The target was a methyltransferase domain-containing protein from Actinomycetota, possibly a single domain of a longer chain. Its site was a largely hydrophobic surface, made up of an exposed β-strand with helices on either side.

Target sequence: MAETEGTRTFAVAGTTYDSFMGRYSVPLAALFADAAGVTTGRQAVDVGCGPGALTTVLVERLGADAVLACDPSPSFVQECSARLPGVAVREGRAEELPFADDVADLALAQLVLHFVSDAHRAAQEMARVVRPGGTVAACVWDFANGM

Starting binder, a 76-residue miniprotein: MFFIIFVLRDNGYDEETGRPRYTLSVIIRTPDGIVDTVDFDFDLDNLDEVLRRLSRRHRFLAEFIATIAETIREKR

Folding the sequences together gives this model.
């Protein structure tokens, strides 16, 4: 019960994540994919796929066999895999992506970088998995009216 | 609240200078729509200026972008 506050913080954070991300993730995913150049014939890595909002858009545009996804949460890996059975969804952190060098044309991280422990290593990993001539893209939020 | 999308494209090397070329697009969006889009073409000579412009408001992104660009260069 003392962990209740810590557990509730994780559960509330997880619930807050699902509510917040669900409200924005789906509409944002199409815009993000457009901006990143997600078009037929390309292969993509979805870094921090969560329950699969962006992954769904990638599959619609590229086909499941062209999409790789990972998330450090086993629960999200299971959920995303169940939602999109043709996609290779693996457990992995952004700082150590479970994919080979030059595996994809695109590496995409939608609303993930705020949760990464070592942003420098995550940047190195996203660049590592993308082929020469490829694209690294991310979407983040800023709660301040930052201008 | 804003959403910031950045897209860094590796455009290979400039054939005349031999230097790596990149395109960076930064899109700023609210729930109501896109409020700004900025595109940069850069190489390693002007990377510091691009990063300085980003760092005033978005130091985390500037450092992240710099790391991506350097990693791509080192792979070649």
């Amino acid at each position: 019960m003392a962990e209740t506050e810590g557990t509730r913080t994780f559960a509330v954070a997880g619930t807050t994540y699902d509510s917040f991300m669900g409200r924005y993730s789906v509409p944002l995913a199409a815009l993000f994919a457009d901006a990143a150049g997600v078009t037929t014939g390309r292969q993509a890595v979805d870094v921090g796929c969560g329950p699969g909002a962006l992954t769904t858009v990638l599959v619609e545009r590229l086909g499941a066999d062209a999409v790789l996804a990972c998330d450090p949460s086993p629960s999200f890996v299971q959920e995303c895999s169940a939602r999109l059975p043709g996609v290779a969804v693996r457990e992995g952190r952004a700082e150590e992506l479970p994919f080979a060098d030059d595996v994809a044309d695109l590496a995409l991280a939608q609303l993930v970088l705020h949760f990464v422990s070592d942003a420098h290593r995550a940047a190195q990993e996203m660049a590592r998995v993308v082929r020469p001539g490829g694209t690294v893209a991310a979407c983040v939020w800023d709660f301040a009216n930052g201008m | 609240m804003f959403f910031i999308i950045f897209v860094l494209r590796d455009n290979g090397y400039d054939e005349e200078t031999g230097r790596p070329r990149y395109t960076l697009s930064v899109i700023i969006r609210t729930p109501d729509g896109i409020v700004d889009t900025v595109d940069f073409d850069f190489d390693l000579d002007n990377l510091d200026e691009v990063l300085r412009r980003l760092s005033r408001r978005h130091r985390f992104l500037a450092e992240f972008i710099a790391t991506i660009a350097e990693t791509i260069r080192e792979k070649r």

The binder's first strand paired with the target strand running from Thr135 to Asp142, while its second helix lay along target residues Leu113 to Arg128. All structures and binding effects here are model predictions, not experimental findings.

The complex formed with L8P+R57I+T71S was predicted to be far looser than the starting one. No reliable pose emerged. Binder Leu8 had made a backbone hydrogen bond with target Val136, while Arg57 and Thr71, both helical, had touched target Met147 and the Gln124/Ala127 pair respectively. Proline lacks an amide hydrogen and fits strands poorly, making it the likeliest culprit. The starting design remained the current lead.

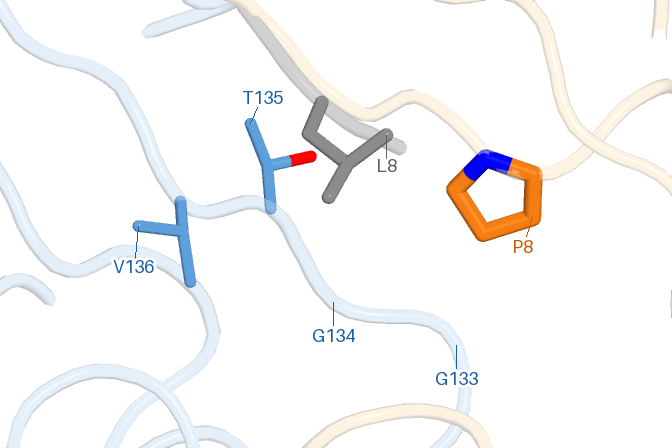
L8P near target Gly133 to Val136, with the mutant laid onto the earlier pose, the old side chain gray, the new one orange and target residues blue. Each close-up shows one of several predicted models, with close polar atoms joined by dashes; the text follows the consensus of the predictions, so the two can differ.

Predicted binding improved with G33R+I68V, and this mutant became the current lead. Binder position 33, in the third strand, made no steady contact as either residue. In the second helix, Val68 touched target Ala123 and Val136 just as isoleucine had, and a few hydrophobic contacts elsewhere disappeared. A smaller side chain may have let the helix settle more comfortably, but the contacts did not explain the gain, and neither substitution was tested alone.

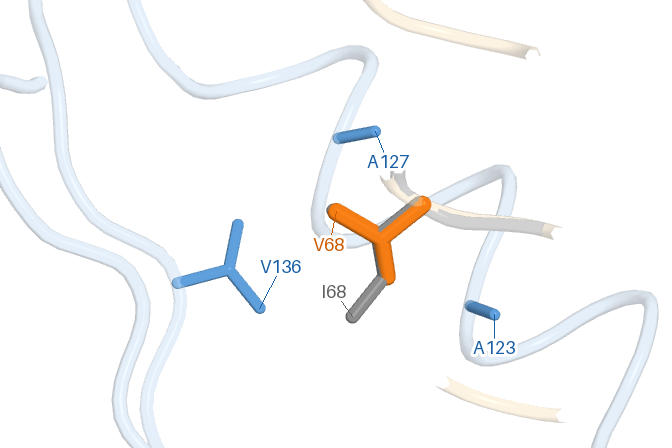
I68V with target Ala123, Ala127 and Val136.

The V7I+R29S+I72F mutant was predicted to be about as good a binder as the current lead, which stayed in place. Ile7 in the first strand kept valine's contacts with target Ala35, Ala36 and Ala137, and Ser29 in the second still touched target Leu31. Binder Ile72 had only grazed target Ala127, whereas phenylalanine lay against Ala127, Val130 and Val136. The extra hydrophobic contact brought no net benefit.

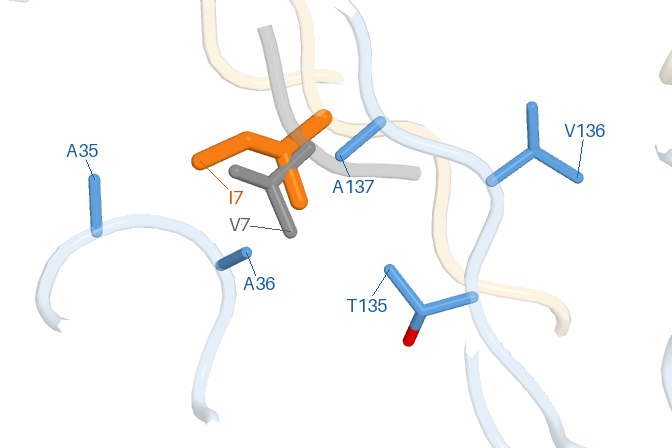
V7I with target Ala35, Ala36 and Thr135 to Ala137.

With L8V+R29L+F64L, the binder's modelled hold on the target was essentially unchanged, and the mutant was set aside. Val8 kept the backbone bond to target Val136, as one would expect of a good strand former. Leu29 added target Leu28 to the Leu31 contact. In the second helix, Leu64 stayed on target Leu113 and exchanged Ala123 for Ala119, suggesting that this spot did not strictly need an aromatic ring.

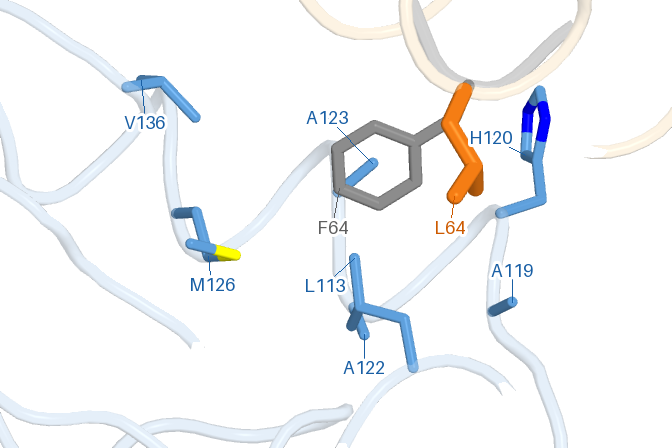
F64L with target Leu113, Ala119, Ala123 and their neighbours.

I4V+R29Y+F60I gave a complex that was likely looser than the current lead's, and it was dropped. Binder Val4 kept the backbone bond to target Val140 but lost isoleucine's packing against Val140 and Asp142. Tyr29 touched target Leu31, as arginine had. Binder Phe60 had rested on target Leu113 and Ala119, and isoleucine there made no steady contact. Shorter reach at positions 4 and 60 was a plausible cause, though the tyrosine could not be excluded.

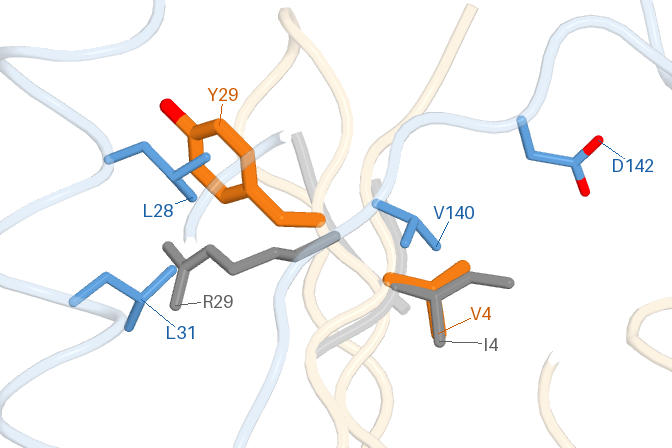
I4V and R29Y with target Leu28, Leu31, Val140 and Asp142.

Computed binding held with I4L+H58S+R59K, leaving the current lead in place. Unlike valine, binder Leu4 preserved the packing on target Val140 and Asp142 along with the backbone bond, so side-chain size may have mattered more than branching. In the binder's loop, serine gave up only His58's glancing touch on target Asp142. Neither arginine nor lysine at helical position 59 engaged the target steadily.

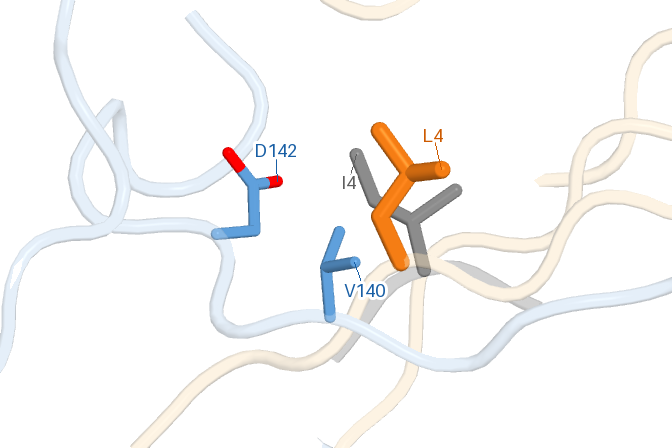
I4L with target Val140 and Asp142.

The D10R+P31L mutant was expected to bind about as well as the current lead and was not kept. At the end of the binder's first strand, Arg10 still touched target Gly133 but lost aspartate's hydrogen bonds to the Gly133 and Gly134 backbone. In a binder loop, leucine packed against target Tyr24, Pro27 and Leu28, which Pro31 had only brushed. The polar loss and hydrophobic gain may have cancelled, or both may have been minor.

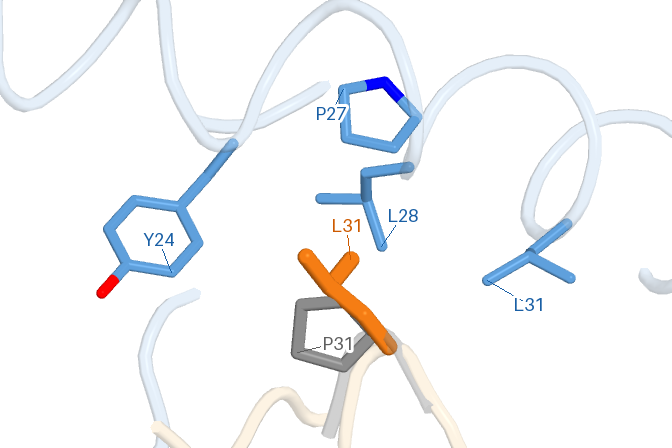
P31L with target Tyr24, Pro27, Leu28 and Leu31.

V7I+R19L left the predicted grip on the target unchanged, and the current lead stood. Binder Ile7 again met the same target residues as valine, Ala35, Ala36 and Ala137, so this alanine-lined patch seemed to accept an extra carbon without rewarding it. Position 19, in the binder's second strand, made no steady contact before or after.

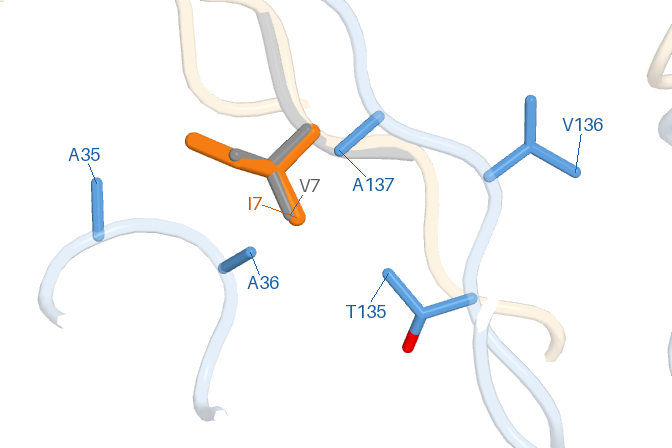
V7I with target Ala35, Ala36 and Thr135 to Ala137.

The complex bearing F2Q+H58V was likely no different in strength from the current lead's, and the mutant was passed over. Binder Gln2 kept the backbone bond to target Asp142 and also packed against it, suggesting that the main chain did the work here. Val58 lost histidine's faint contact with that aspartate. Meanwhile, binder Phe60 traded target Leu113 and Ala119 for His114 and Val140 at no apparent cost.

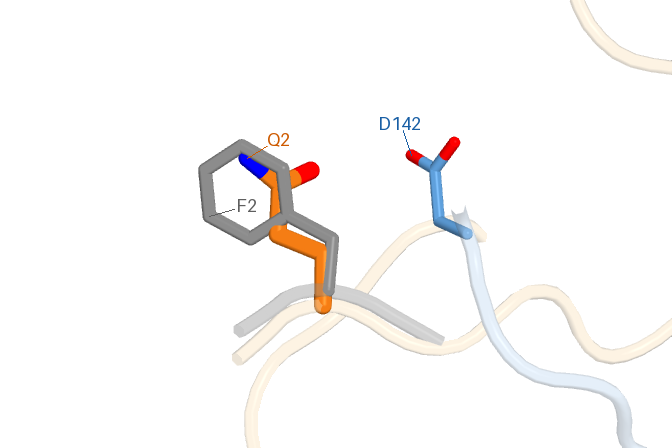
F2Q with target Asp142.

Predicted binding worsened with F3L+D10N, which was discarded. Binder Phe3, in the first strand, had sat among target Tyr24, Leu28, Leu111 and Trp141. Leucine kept Leu28 and Trp141 and picked up Cys139, but no longer reached Tyr24 or Leu111. Asn10 kept the backbone bond to target Gly134 while losing the bond to Gly133. Since Arg10 had lost both without evident harm, the underfilled pocket around position 3 was the stronger suspect.

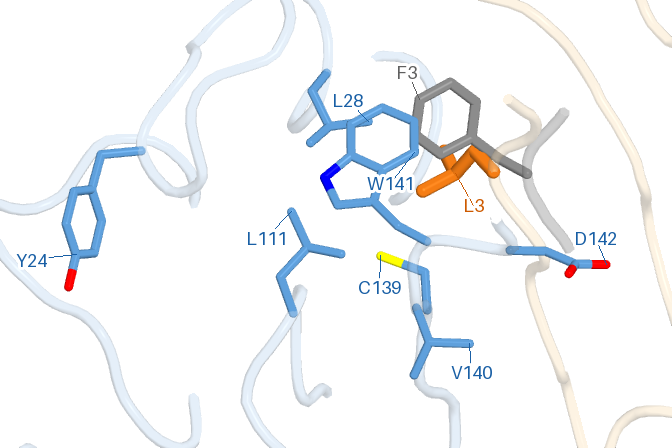
F3L with target Tyr24, Leu28, Leu111 and Cys139 to Asp142.

The F3L+L8N mutant was modelled as a worse binder than the current lead and was also discarded. Binder Leu3 again lost target Tyr24 and Leu111, while Asn8 preserved the backbone bond to target Val136. Asparagine is a weaker strand former and may have contributed. Still, the same lost contacts in two different mutants suggested that this aromatic and aliphatic pocket preferred a large ring.

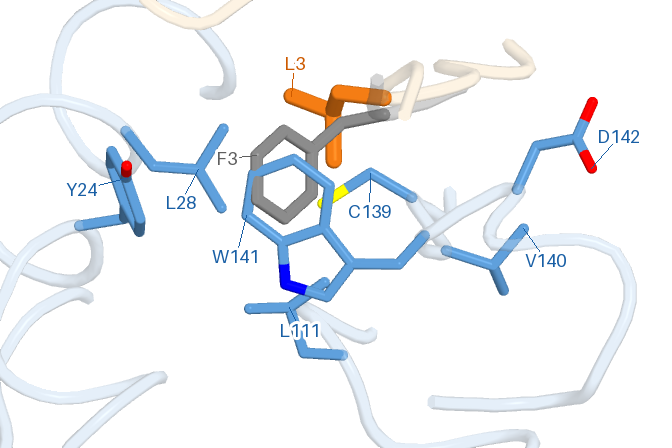
F3L with target Tyr24, Leu28, Leu111 and Cys139 to Asp142.

With F6L+D32N+N46E, the predicted hold tightened, and this mutant became the current lead. Binder Leu6 kept the backbone bond to target Ala138 but gave up phenylalanine's packing on Leu113 and Ala138. Nearby, binder Leu61 gained contact with target Val140, and binder Phe64 with target Met126, so the smaller residue may have made room for the second helix. Binder positions 32, in a loop, and 46, in the first helix, made no steady contact before or after. Both substitutions altered charge, however, and the credit could not be assigned.

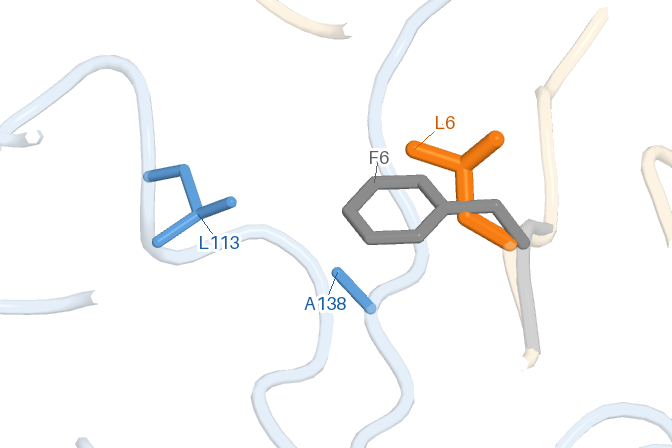
F6L with target Leu113 and Ala138.

R29F+T67I+I72V was predicted to form a far looser complex than the current lead, and was rejected. Binder Phe29 added target Leu28 to Leu31, Ile67 added target Gln124 to threonine's His120 and Ala123, and Val72 grazed target Ala127 as before. Although binder Thr71 lost Gln124, the contacts did not account for so large a drop. Isoleucine may have suited the polar histidine and glutamine poorly, or a ring at position 29 may have been unwelcome, as the tyrosine mutant had also fared worse.

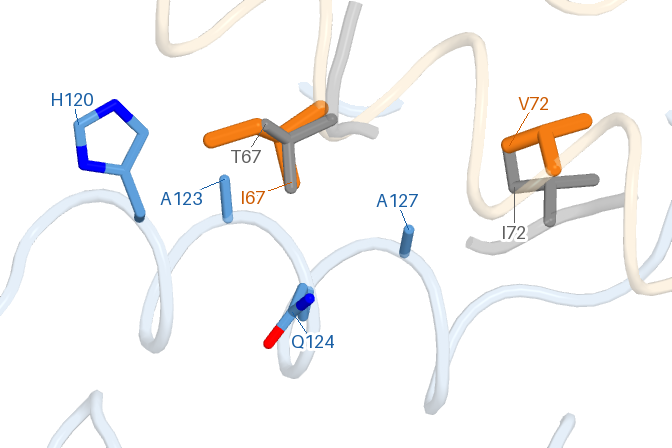
T67I and I72V with target His120, Ala123, Gln124 and Ala127.

Binding was predicted to hold with I5L+R9H, and the current lead was retained. In the binder's first strand, Leu5 kept isoleucine's hydrophobic contacts with target Phe32 and Cys139 but lost Ala35. Binder Arg9 had hydrogen-bonded to the Ala35 backbone and leaned on target Thr135. Histidine bonded to Thr135 instead, perhaps replacing one polar anchor with another.

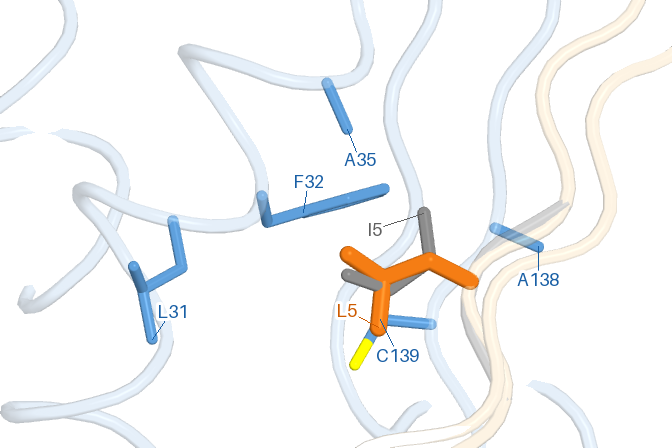
I5L with target Leu31, Phe32, Ala35, Ala138 and Cys139.

The L6F+V7I+T71S mutant was computed to bind about as well as the current lead and was not adopted. Restoring binder Phe6 recovered the packing on target Leu113 and Ala138, while binder Phe64 lost target Met126 and Val136. That trade fitted a competition for space, but the level outcome cautioned against crediting Leu6 alone for the earlier gain. Ile7 added target Ala137 to Ala35 and Ala36, and Ser71, lacking threonine's methyl group, only skimmed target Gln124 and Ala127.

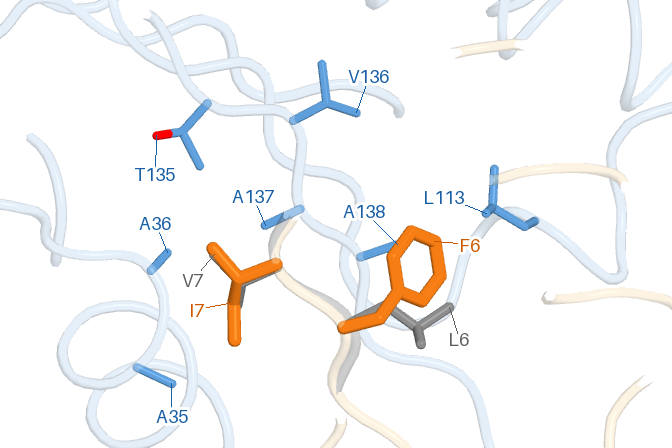
V7I and L6F with target Ala35, Ala36, Leu113 and Thr135 to Ala138.

With I28V+L61V+T71S, the modelled hold was much the same, so the current lead stayed. In the binder's second strand, Val28 brushed target Asp142, where isoleucine had made no steady contact. In the helix, Val61 largely withdrew from target Val140, and Ser71 again eased off target Gln124 and Ala127. Binder Ile4 and Leu6 gained packing on target Val140 and Ala138, possibly compensating. Serine's repeated tolerance also pointed back to proline as the cause of the first mutant's lost pose.

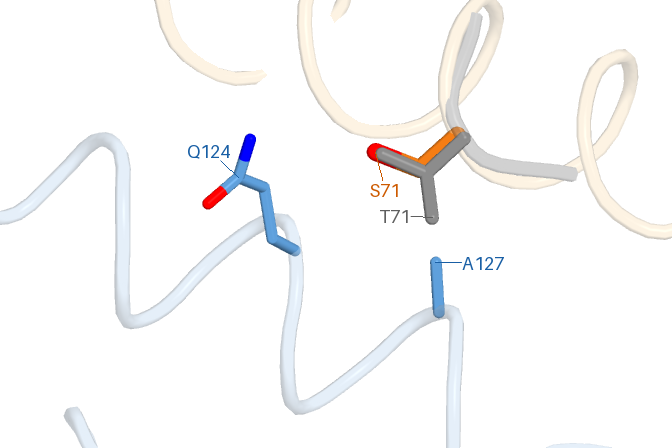
T71S with target Gln124 and Ala127.

The best design overall carried F6L+D32N+G33R+N46E+I68V. It was predicted to bind far better than the starting design, with a confidently modelled interface.

Final sequence: MFFIILVLRDNGYDEETGRPRYTLSVIIRTPNRIVDTVDFDFDLDELDEVLRRLSRRHRFLAEFIATVAETIREKR

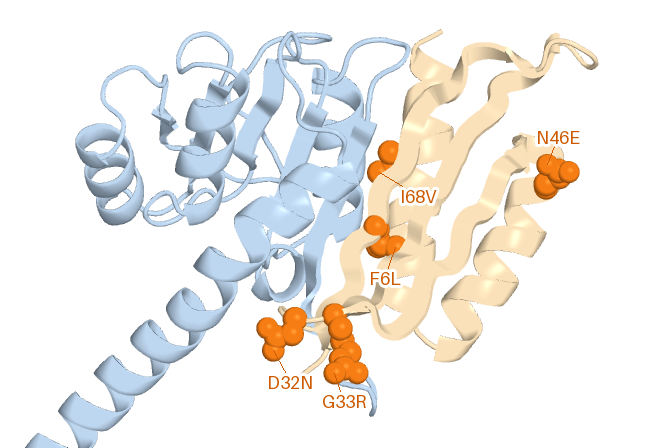
The whole final complex, with the target pale blue, the binder pale orange and the side chains that differ from the start as orange spheres.

Taken together, the predictions favored a binder that extended the target's sheet, with binder positions 2, 4, 6, 8 and 10 bonding through their backbones to target Asp142, Val140, Ala138, Val136 and Gly134. Along that strand, they favored phenylalanine at position 3, isoleucine or leucine at 4 and 5, valine or isoleucine at 7, and a hydrogen-bonding side chain at 9. Position 6 accepted leucine or phenylalanine.

On the binder's second helix, the favored pattern was phenylalanine at 60, a large hydrophobic residue at 64, valine at 68, threonine at 67 and a small hydroxyl residue at 71. Binder Lys75, never varied, formed a salt bridge with target Asp102 and bonded to the backbone of Ala127, Arg128 and Val130.

The predictions argued chiefly against proline in the pairing strand and a smaller residue at position 3. More tentatively, they disfavored shortening positions 4 and 60, an aromatic at 29 and isoleucine at 67. Added hydrophobic contact at the margins brought no predicted gain, and both improvements included a smaller interface side chain, though always alongside other substitutions.